How does a small protein hold on to a surface that is part oily and part charged? The site on this YCII-related domain-containing protein from Trametes mixes methionine, leucine and isoleucine with acids, bases and threonines, spread over helices and a loop. A binder has to cover the nonpolar side chains without stranding polar groups away from water.

The target: MSASAPTLNYYHVYAQDLPDAQRAKHTEAHMAQNTPLIQSGVIKFGGGLLRPESNSSDLDARQSIVGSFIIVQAESIEAVWEILHKEIFYVSGEVWDREKVFVAPVYVPFKEARFE

The starting design, a 94-residue minibinder: SRKEKEKMMRTLGRLLKALTRSKNGKEYDKALDQIMALLKAKGISKRVRDFVKKRLKGAKGDKPAAVEAALDALIVVAREVGLNAADFYADEFL

Folding the sequences together gives this model.
């Protein structure tokens, strides 16, 4: 471990939406909050979870979103929760069901992922 | 070329931003017309153009809905031209 840098680990965040989630109301703020985290590399990857019958290639796929997932690089699970406690989808109580947000450390066997 | 596609995406982002921040229906319709003209001039498929038009027209008068529709438009157009919408979101759309 370098004296000048902490060890960083990967975490998966799974969040289920409320049945009447107000995503549209909070999308602009959500994206504004997450853009610097994405640009800095704190958020490595993420997206919307779809209903089982929907396909990611559908033009209207975003209308079928029922939750979120993100991959976060951080020092600890507590650091991940510090980020989540500022997240408008969590804090508002109007998008994610706060009782159905789960964080777990993850093992990444493949270094590179490619998406469109 | 990739540079032409990237230029189109930057222009699209700016037009979508203007659309979501329009002050009235006339400004909204003007931005929508400019978006549709851009997509047609750049050879975006009719399938994608029809989806974008429907989404943006349906969101007129509702700013949260317009932001959602604009994100859909950015994503589906970027995908059709083989680019990542994330590369154009922060600098052009926000």
């Amino acid at each position: 471990m370098s004296a000048s840098a902490p060890t960083l680990n990967y975490y998966h965040v799974y969040a289920q939406d409320l049945p009447d989630a107000q995503r549209a109301k909070h999308t602009e703020a959500h994206m504004a909050q997450n853009t610097p985290l994405i640009q800095s590399g704190v958020i490595k990857f993420g997206g919307g979870l779809l209903r089982p019958e929907s396909n990611s290639s559908d033009l209207d796929a975003r209308q079928s979103i029922v939750g979120s997932f993100i991959i976060v690089q951080a020092e600890s699970i507590e650091a991940v929760w510090e980020i989540l406690h500022k997240e408008i989808f969590y804090v508002s109580g109007e998008v994610w069901d706060r009782e159905k947000v789960f964080v777990a450390p993850v093992y990444v066997p493949f270094k590179e992922a490619r998406f469109e | 070329s990739r540079k032409e596609k990237e230029k189109m995406m930057r222009t699209l982002g700016r037009l979508l931003k203007a659309l979501t921040r329009s002050k009235n229906g006339k400004e909204y319709d003007k931005a929508l017309d400019q978006i549709m003209a851009l997509l047609k001039a750049k050879g975006i498929s009719k399938r994608v153009r029809d989806f974008v038009k429907k989404r943006l027209k349906g969101a007129k008068g509702d700013k949260p809905a317009a932001v959602e529709a604009a994100l859909d438009a950015l994503i589906v157009v970027a995908r059709e031209v083989g680019l990542n919408a994330a590369d154009f979101y922060a600098d052009e759309f926000l």

Nothing here is measured in a lab: structures and effects alike are computer predictions.

At the start, the binder's helix 4 runs past the target's Ala24, Thr27, Glu28 and Arg62. Helix 3 meets the target's Leu59, while helix 5 and the tail reach its Met31. Each variant makes one or more edits to the binder and is compared with the running best.

What does serine in place of Ala86 do? The predicted effect is positive. Neither side chain makes a lasting contact with the target from this spot in helix 5, so the contacts don't explain the gain. Ser86 joins the running best.

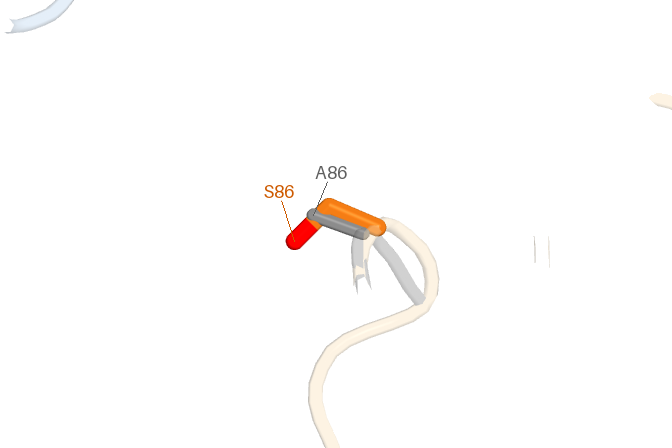
Serine in place of Ala86, with the old side chain gray and the new one orange; target residues, blue in these close-ups, are too distant to appear. Here and below, any dashes link polar atoms that lie close in one sampled model; only those that persist from model to model count as bonds in the text.

How about arginine in place of Leu71, in helix 4? Here the predicted effect is strongly negative. Leucine lies against the target's Met31 and Arg62, whereas arginine trades Met31 for Thr27. The binder also settles differently: its Ile75 reaches the target's Arg62, but its Pro64 leaves Ala24 and its Glu68 lets go of Thr27. A positive charge next to the target's own arginine is probably a poor replacement for nonpolar cover. Leucine stays.

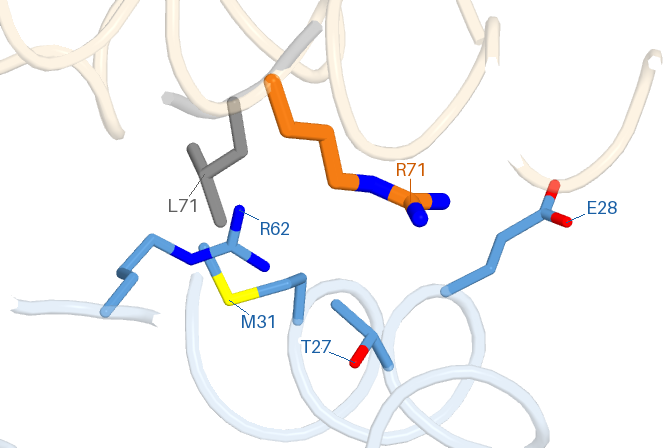
Arginine in place of Leu71, with the target's Thr27, Glu28, Met31 and Arg62.

What happens with glutamate in place of Asp91 and methionine in place of Glu92? The predicted effect is positive, and large. These helix 5 positions have no sustained contact with the target before or after, but their surroundings change. The binder's Tyr89 extends its reach to the target's Thr35 and Ile38, its Val67 picks up Thr27, and its Leu94 leaves Met31. The pair may reseat the end of the binder along the target's helix, though neither edit can be credited separately. Both are carried forward.

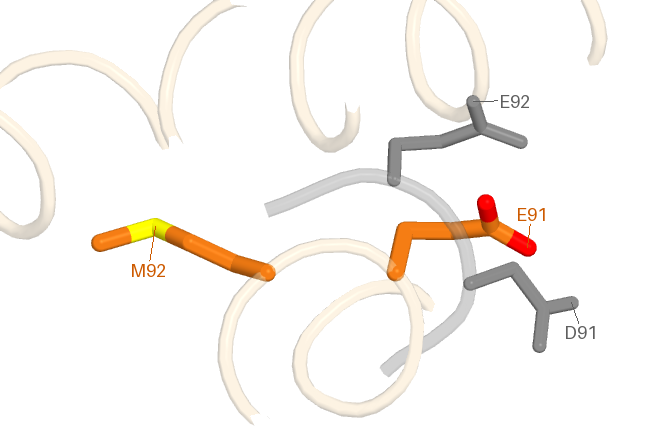
Glutamate in place of Asp91 and methionine in place of Glu92, with no target residue near enough to draw.

And lysine in place of Phe51, together with tyrosine in place of Arg55? This helix 3 pair has a sharply negative predicted effect. Phenylalanine rests on the target's Leu59 and Asp60, while lysine only grazes Leu59. Position 55 swaps a faint touch on the target's Gln63 for one on Leu59. The binder's Arg47 and Val76 also lose Leu59, and its Arg79 loses a hydrogen bond to the target's Ser56 backbone. The nonpolar cluster around Leu59 seems to come apart, and both edits are dropped.

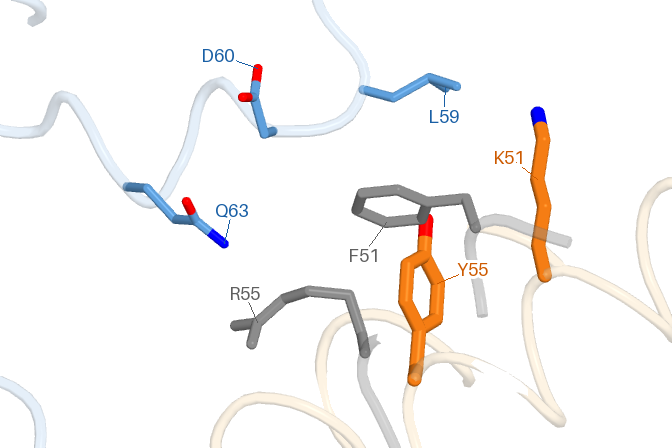
Lysine in place of Phe51 and tyrosine in place of Arg55, with the target's Leu59, Asp60 and Gln63.

What comes of methionine in place of Tyr89? The predicted effect is negative. Methionine keeps the target's Met31 and Thr35 but misses Ile38, and the binder's Leu94 slips off the target's Pro36. Both side chains can cover a nonpolar surface, so the broad, rigid ring is probably what lets tyrosine span this patch. Tyr89 remains.

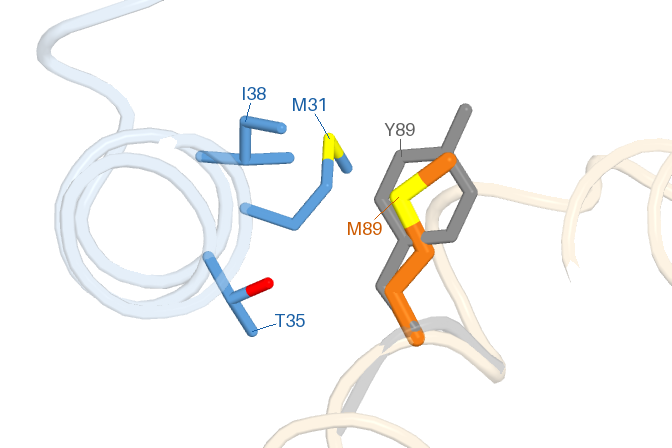
Methionine in place of Tyr89, with the target's Met31, Thr35 and Ile38.

What about histidine in place of Phe51, with valine in place of Glu68? The predicted effect is neutral. Histidine keeps a ring against the target's Leu59, though it loses Asp60. Valine still meets the target's Ala24 and Thr27, but gives up glutamate's hydrogen bonds to Thr27 and Arg62 and its salt bridge with Arg62.

Elsewhere, the binder's Arg55 gains the target's Gln63, its Ile75 gains Arg62, and its Leu94 loses Ala32. The new contacts may offset the losses, or the polar bonds may add little once the cost of shedding water is paid. Neither edit is kept.

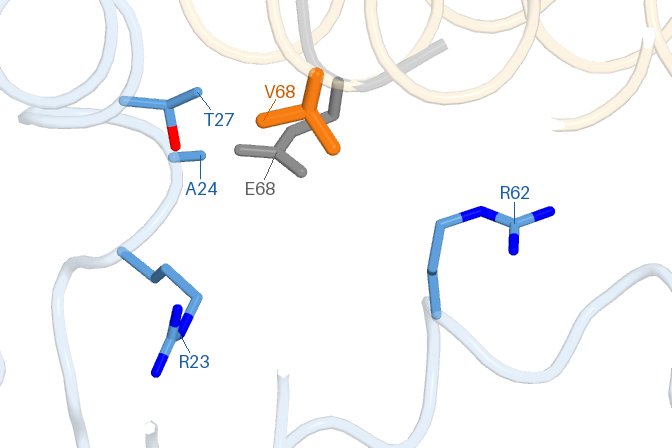
Valine in place of Glu68, with the target's Arg23, Ala24, Thr27 and Arg62.

Does valine in place of the binder's Leu32 make a difference? The predicted effect is negligible. This helix 2 position stays clear of the target with either side chain, and the running best keeps leucine.

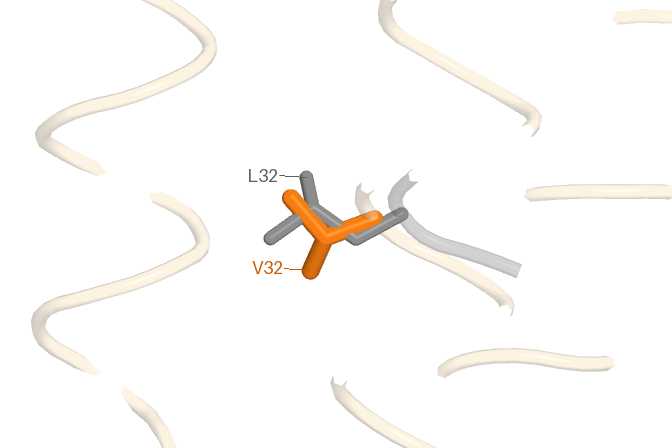
Valine in place of the binder's Leu32, with no target residue within drawing range.

What follows from lysine in place of Arg47 and valine in place of Arg79? Together they have a neutral predicted effect. In helix 3, lysine leans on the target's Leu59 as arginine does, plausibly through the carbon chain both possess. In helix 4, valine cannot make arginine's hydrogen bond to the target's Ser56 backbone, which suggests that this bond is dispensable. Both arginines stay.

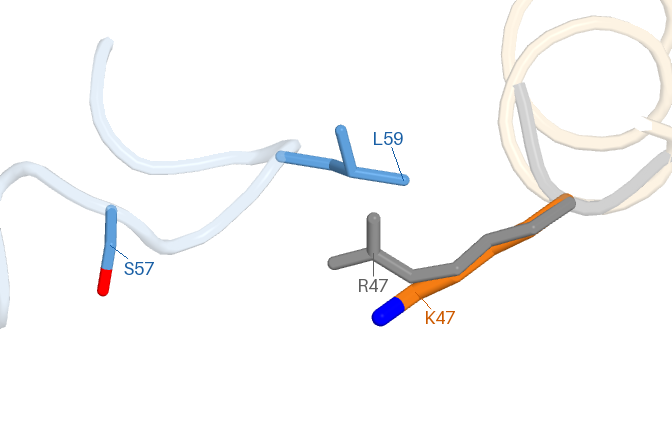
Lysine in place of Arg47, with the target's Ser57 and Leu59.

How does glutamine in place of Ala90 fare? The prediction hardly moves. From helix 5, alanine just brushes the target's Thr35 and Gln39, while the longer glutamine forms a hydrogen bond with Gln39. At the edge of the site, that bond may merely replace one with water. The edit is not adopted.

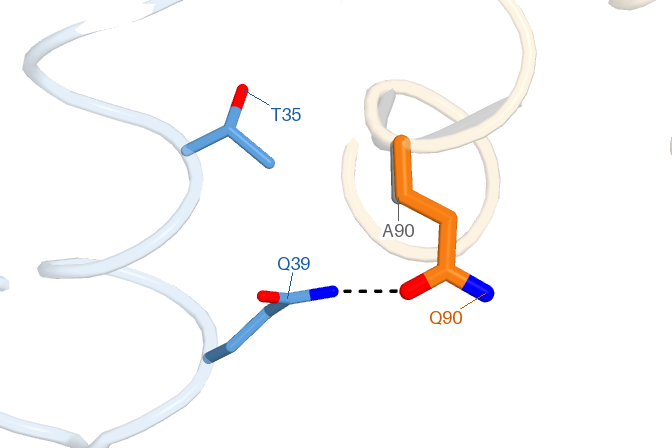
Glutamine in place of Ala90, with the target's Thr35 and Gln39.

What about tyrosine in place of Lys63, plus phenylalanine in place of Leu94? The predicted effect comes out negative. In helix 4, lysine's salt bridge with the target's Glu28 becomes a hydrogen bond and a close contact from tyrosine. At the tail, leucine covers the target's Ala32, Thr35 and Pro36, but phenylalanine misses Ala32. The lost charge pair, the altered fit or both could be responsible, and the running best is unchanged.

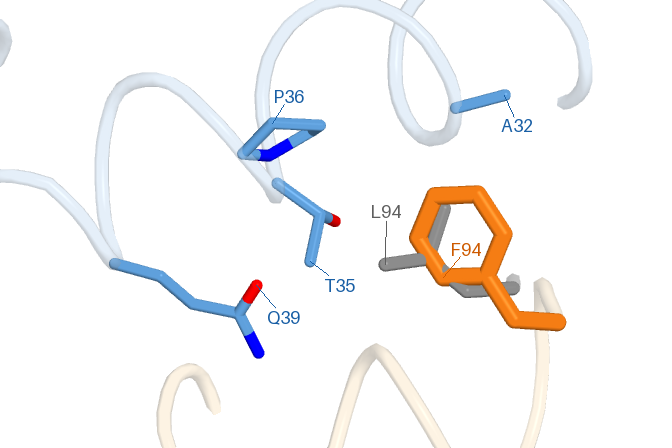
Phenylalanine in place of Leu94, with the target's Ala32, Thr35, Pro36 and Gln39.

What does valine in place of Pro64 bring? The predicted effect is neutral. Either small nonpolar residue in this part of helix 4 sits against the target's Ala24. The binder's Val67 loses the target's Thr27, at no evident cost. Proline stays.

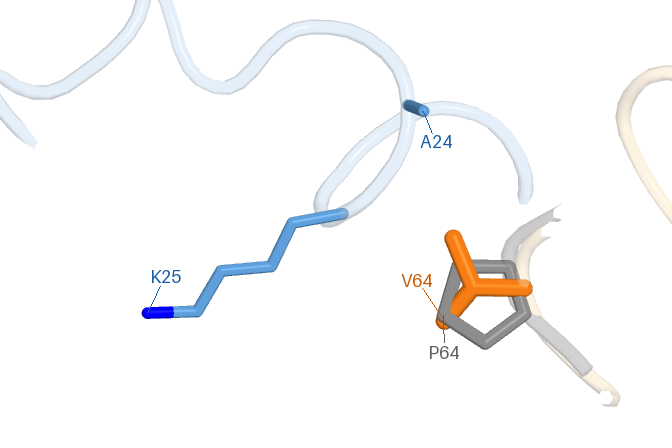
Valine in place of Pro64, with the target's Ala24 and Lys25.

And lysine in place of Arg21, over in helix 1? There is no appreciable predicted effect. Arginine only skims the target's Glu28, while lysine forms a salt bridge with it. That glutamate already pairs with the binder's Lys63, so another partner may have little to add. The edit is left behind.

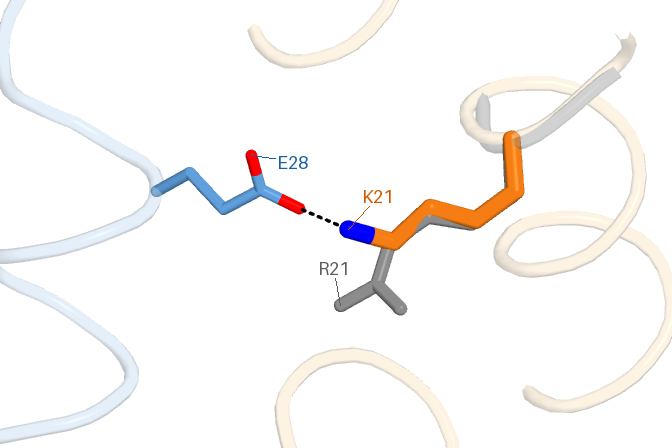
Lysine in place of Arg21, with the target's Glu28.

What happens with lysine in place of Phe51 and valine in place of Tyr89? The predicted effect is heavily negative. Lysine does lie against the target's Leu59 this time, but loses Asp60. As in the earlier lysine variant, the binder's Arg47 leaves the target's Leu59 and its Arg79 leaves Ser56. Valine, like methionine before it, keeps the target's Met31 and Thr35 but falls short of Ile38. Both ends of the interface appear to weaken, in unknown shares, and neither edit survives.

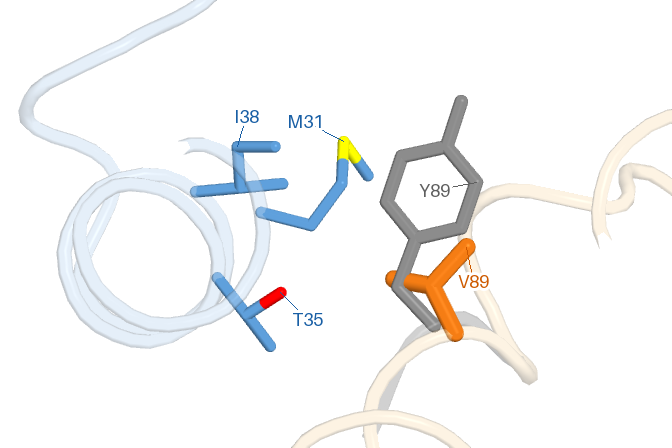
Valine in place of Tyr89, with the target's Met31, Thr35 and Ile38.

How does tyrosine in place of Arg21 compare? Its predicted effect is neutral. A hydrogen bond to the target's Glu28 replaces arginine's glancing contact. With arginine, lysine and tyrosine all faring alike, this position probably contributes little. Arginine is retained.

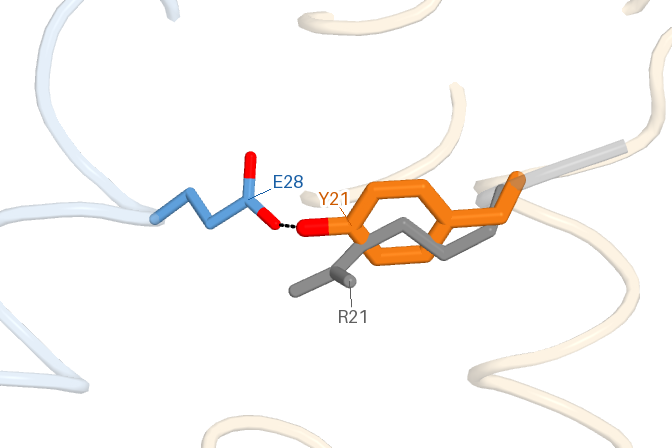
Tyrosine in place of Arg21, with the target's Glu28.

What of phenylalanine in place of Leu71? The prediction stays about level. The ring keeps leucine's contacts with the target's Met31 and Arg62 and adds Thr27. Set beside the arginine variant, this suggests that the position needs nonpolar character more than one exact shape. Leu71 carries on.

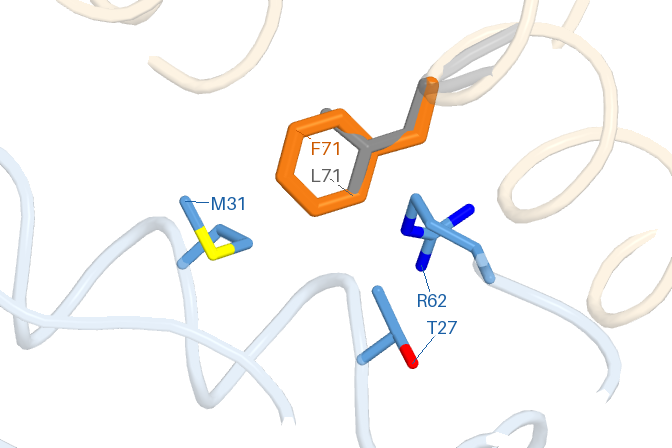
Phenylalanine in place of Leu71, with the target's Thr27, Met31 and Arg62.

What do arginine in place of Tyr89 and glutamine in place of Phe93 do? The predicted effect is negative by a wide margin. Arginine keeps the target's Met31 and hydrogen-bonds to Thr35, but loses Ile38. Phenylalanine rests on the target's Glu28 and Met31, whereas glutamine finds no lasting partner.

The binder's Arg55 gains the target's Gln63, but its Lys63 loses the Glu28 salt bridge, its Val67 loses Thr27, and its Leu94 loses Ala32. Replacing both helix 5 rings with polar groups probably strips away much of the nonpolar cover, though their separate roles are unresolved. Both edits are dropped.

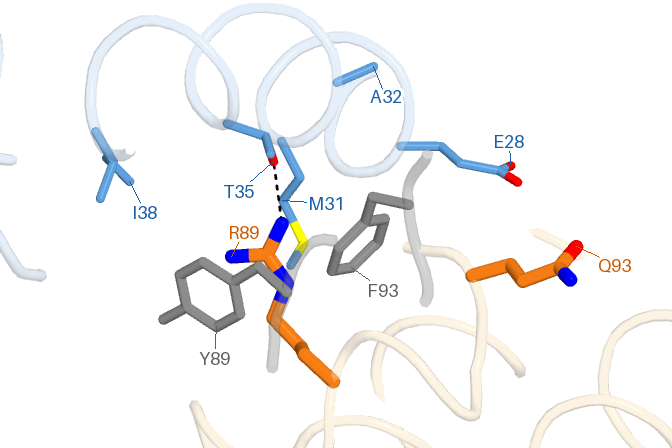
Arginine in place of Tyr89 and glutamine in place of Phe93, with the target's Glu28, Met31, Ala32, Thr35 and Ile38.

The best design overall carries Ser86, Glu91 and Met92. It is predicted to be far better than the start, with a confidently modelled interface, although none of these residues keeps a direct hold on the target.

Its sequence: SRKEKEKMMRTLGRLLKALTRSKNGKEYDKALDQIMALLKAKGISKRVRDFVKKRLKGAKGDKPAAVEAALDALIVVAREVGLNASDFYAEMFL

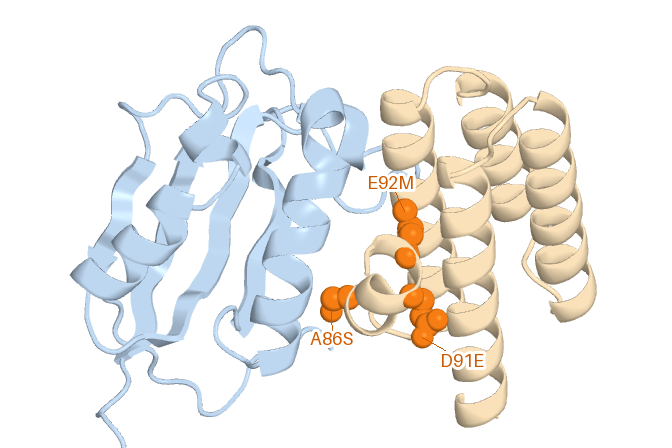
The final complex, with the target pale blue, the binder pale orange and the side chains that differ from the start as orange spheres.

So what does this target want? The predictions favor nonpolar cover for its Met31, Ile38 and Leu59. On the binder, that means leucine or phenylalanine at 71, tyrosine at 89, and probably a ring at 51. The evidence for Phe93, Leu94 and a Lys63 paired with the target's Glu28 is less direct, since each changes only alongside another edit. Positions next to the interface in helix 5 also deserve attention, with Ser86 and the Glu91 and Met92 pair favored.

The predictions argue against arginine at 71, against giving up the ring at 89 and, from paired edits only, against lysine at 51. Extra polar bonds from binder positions 21 and 90 bring no predicted gain, and those made by Glu68 and Arg79 appear negotiable, provided the nonpolar patches stay covered.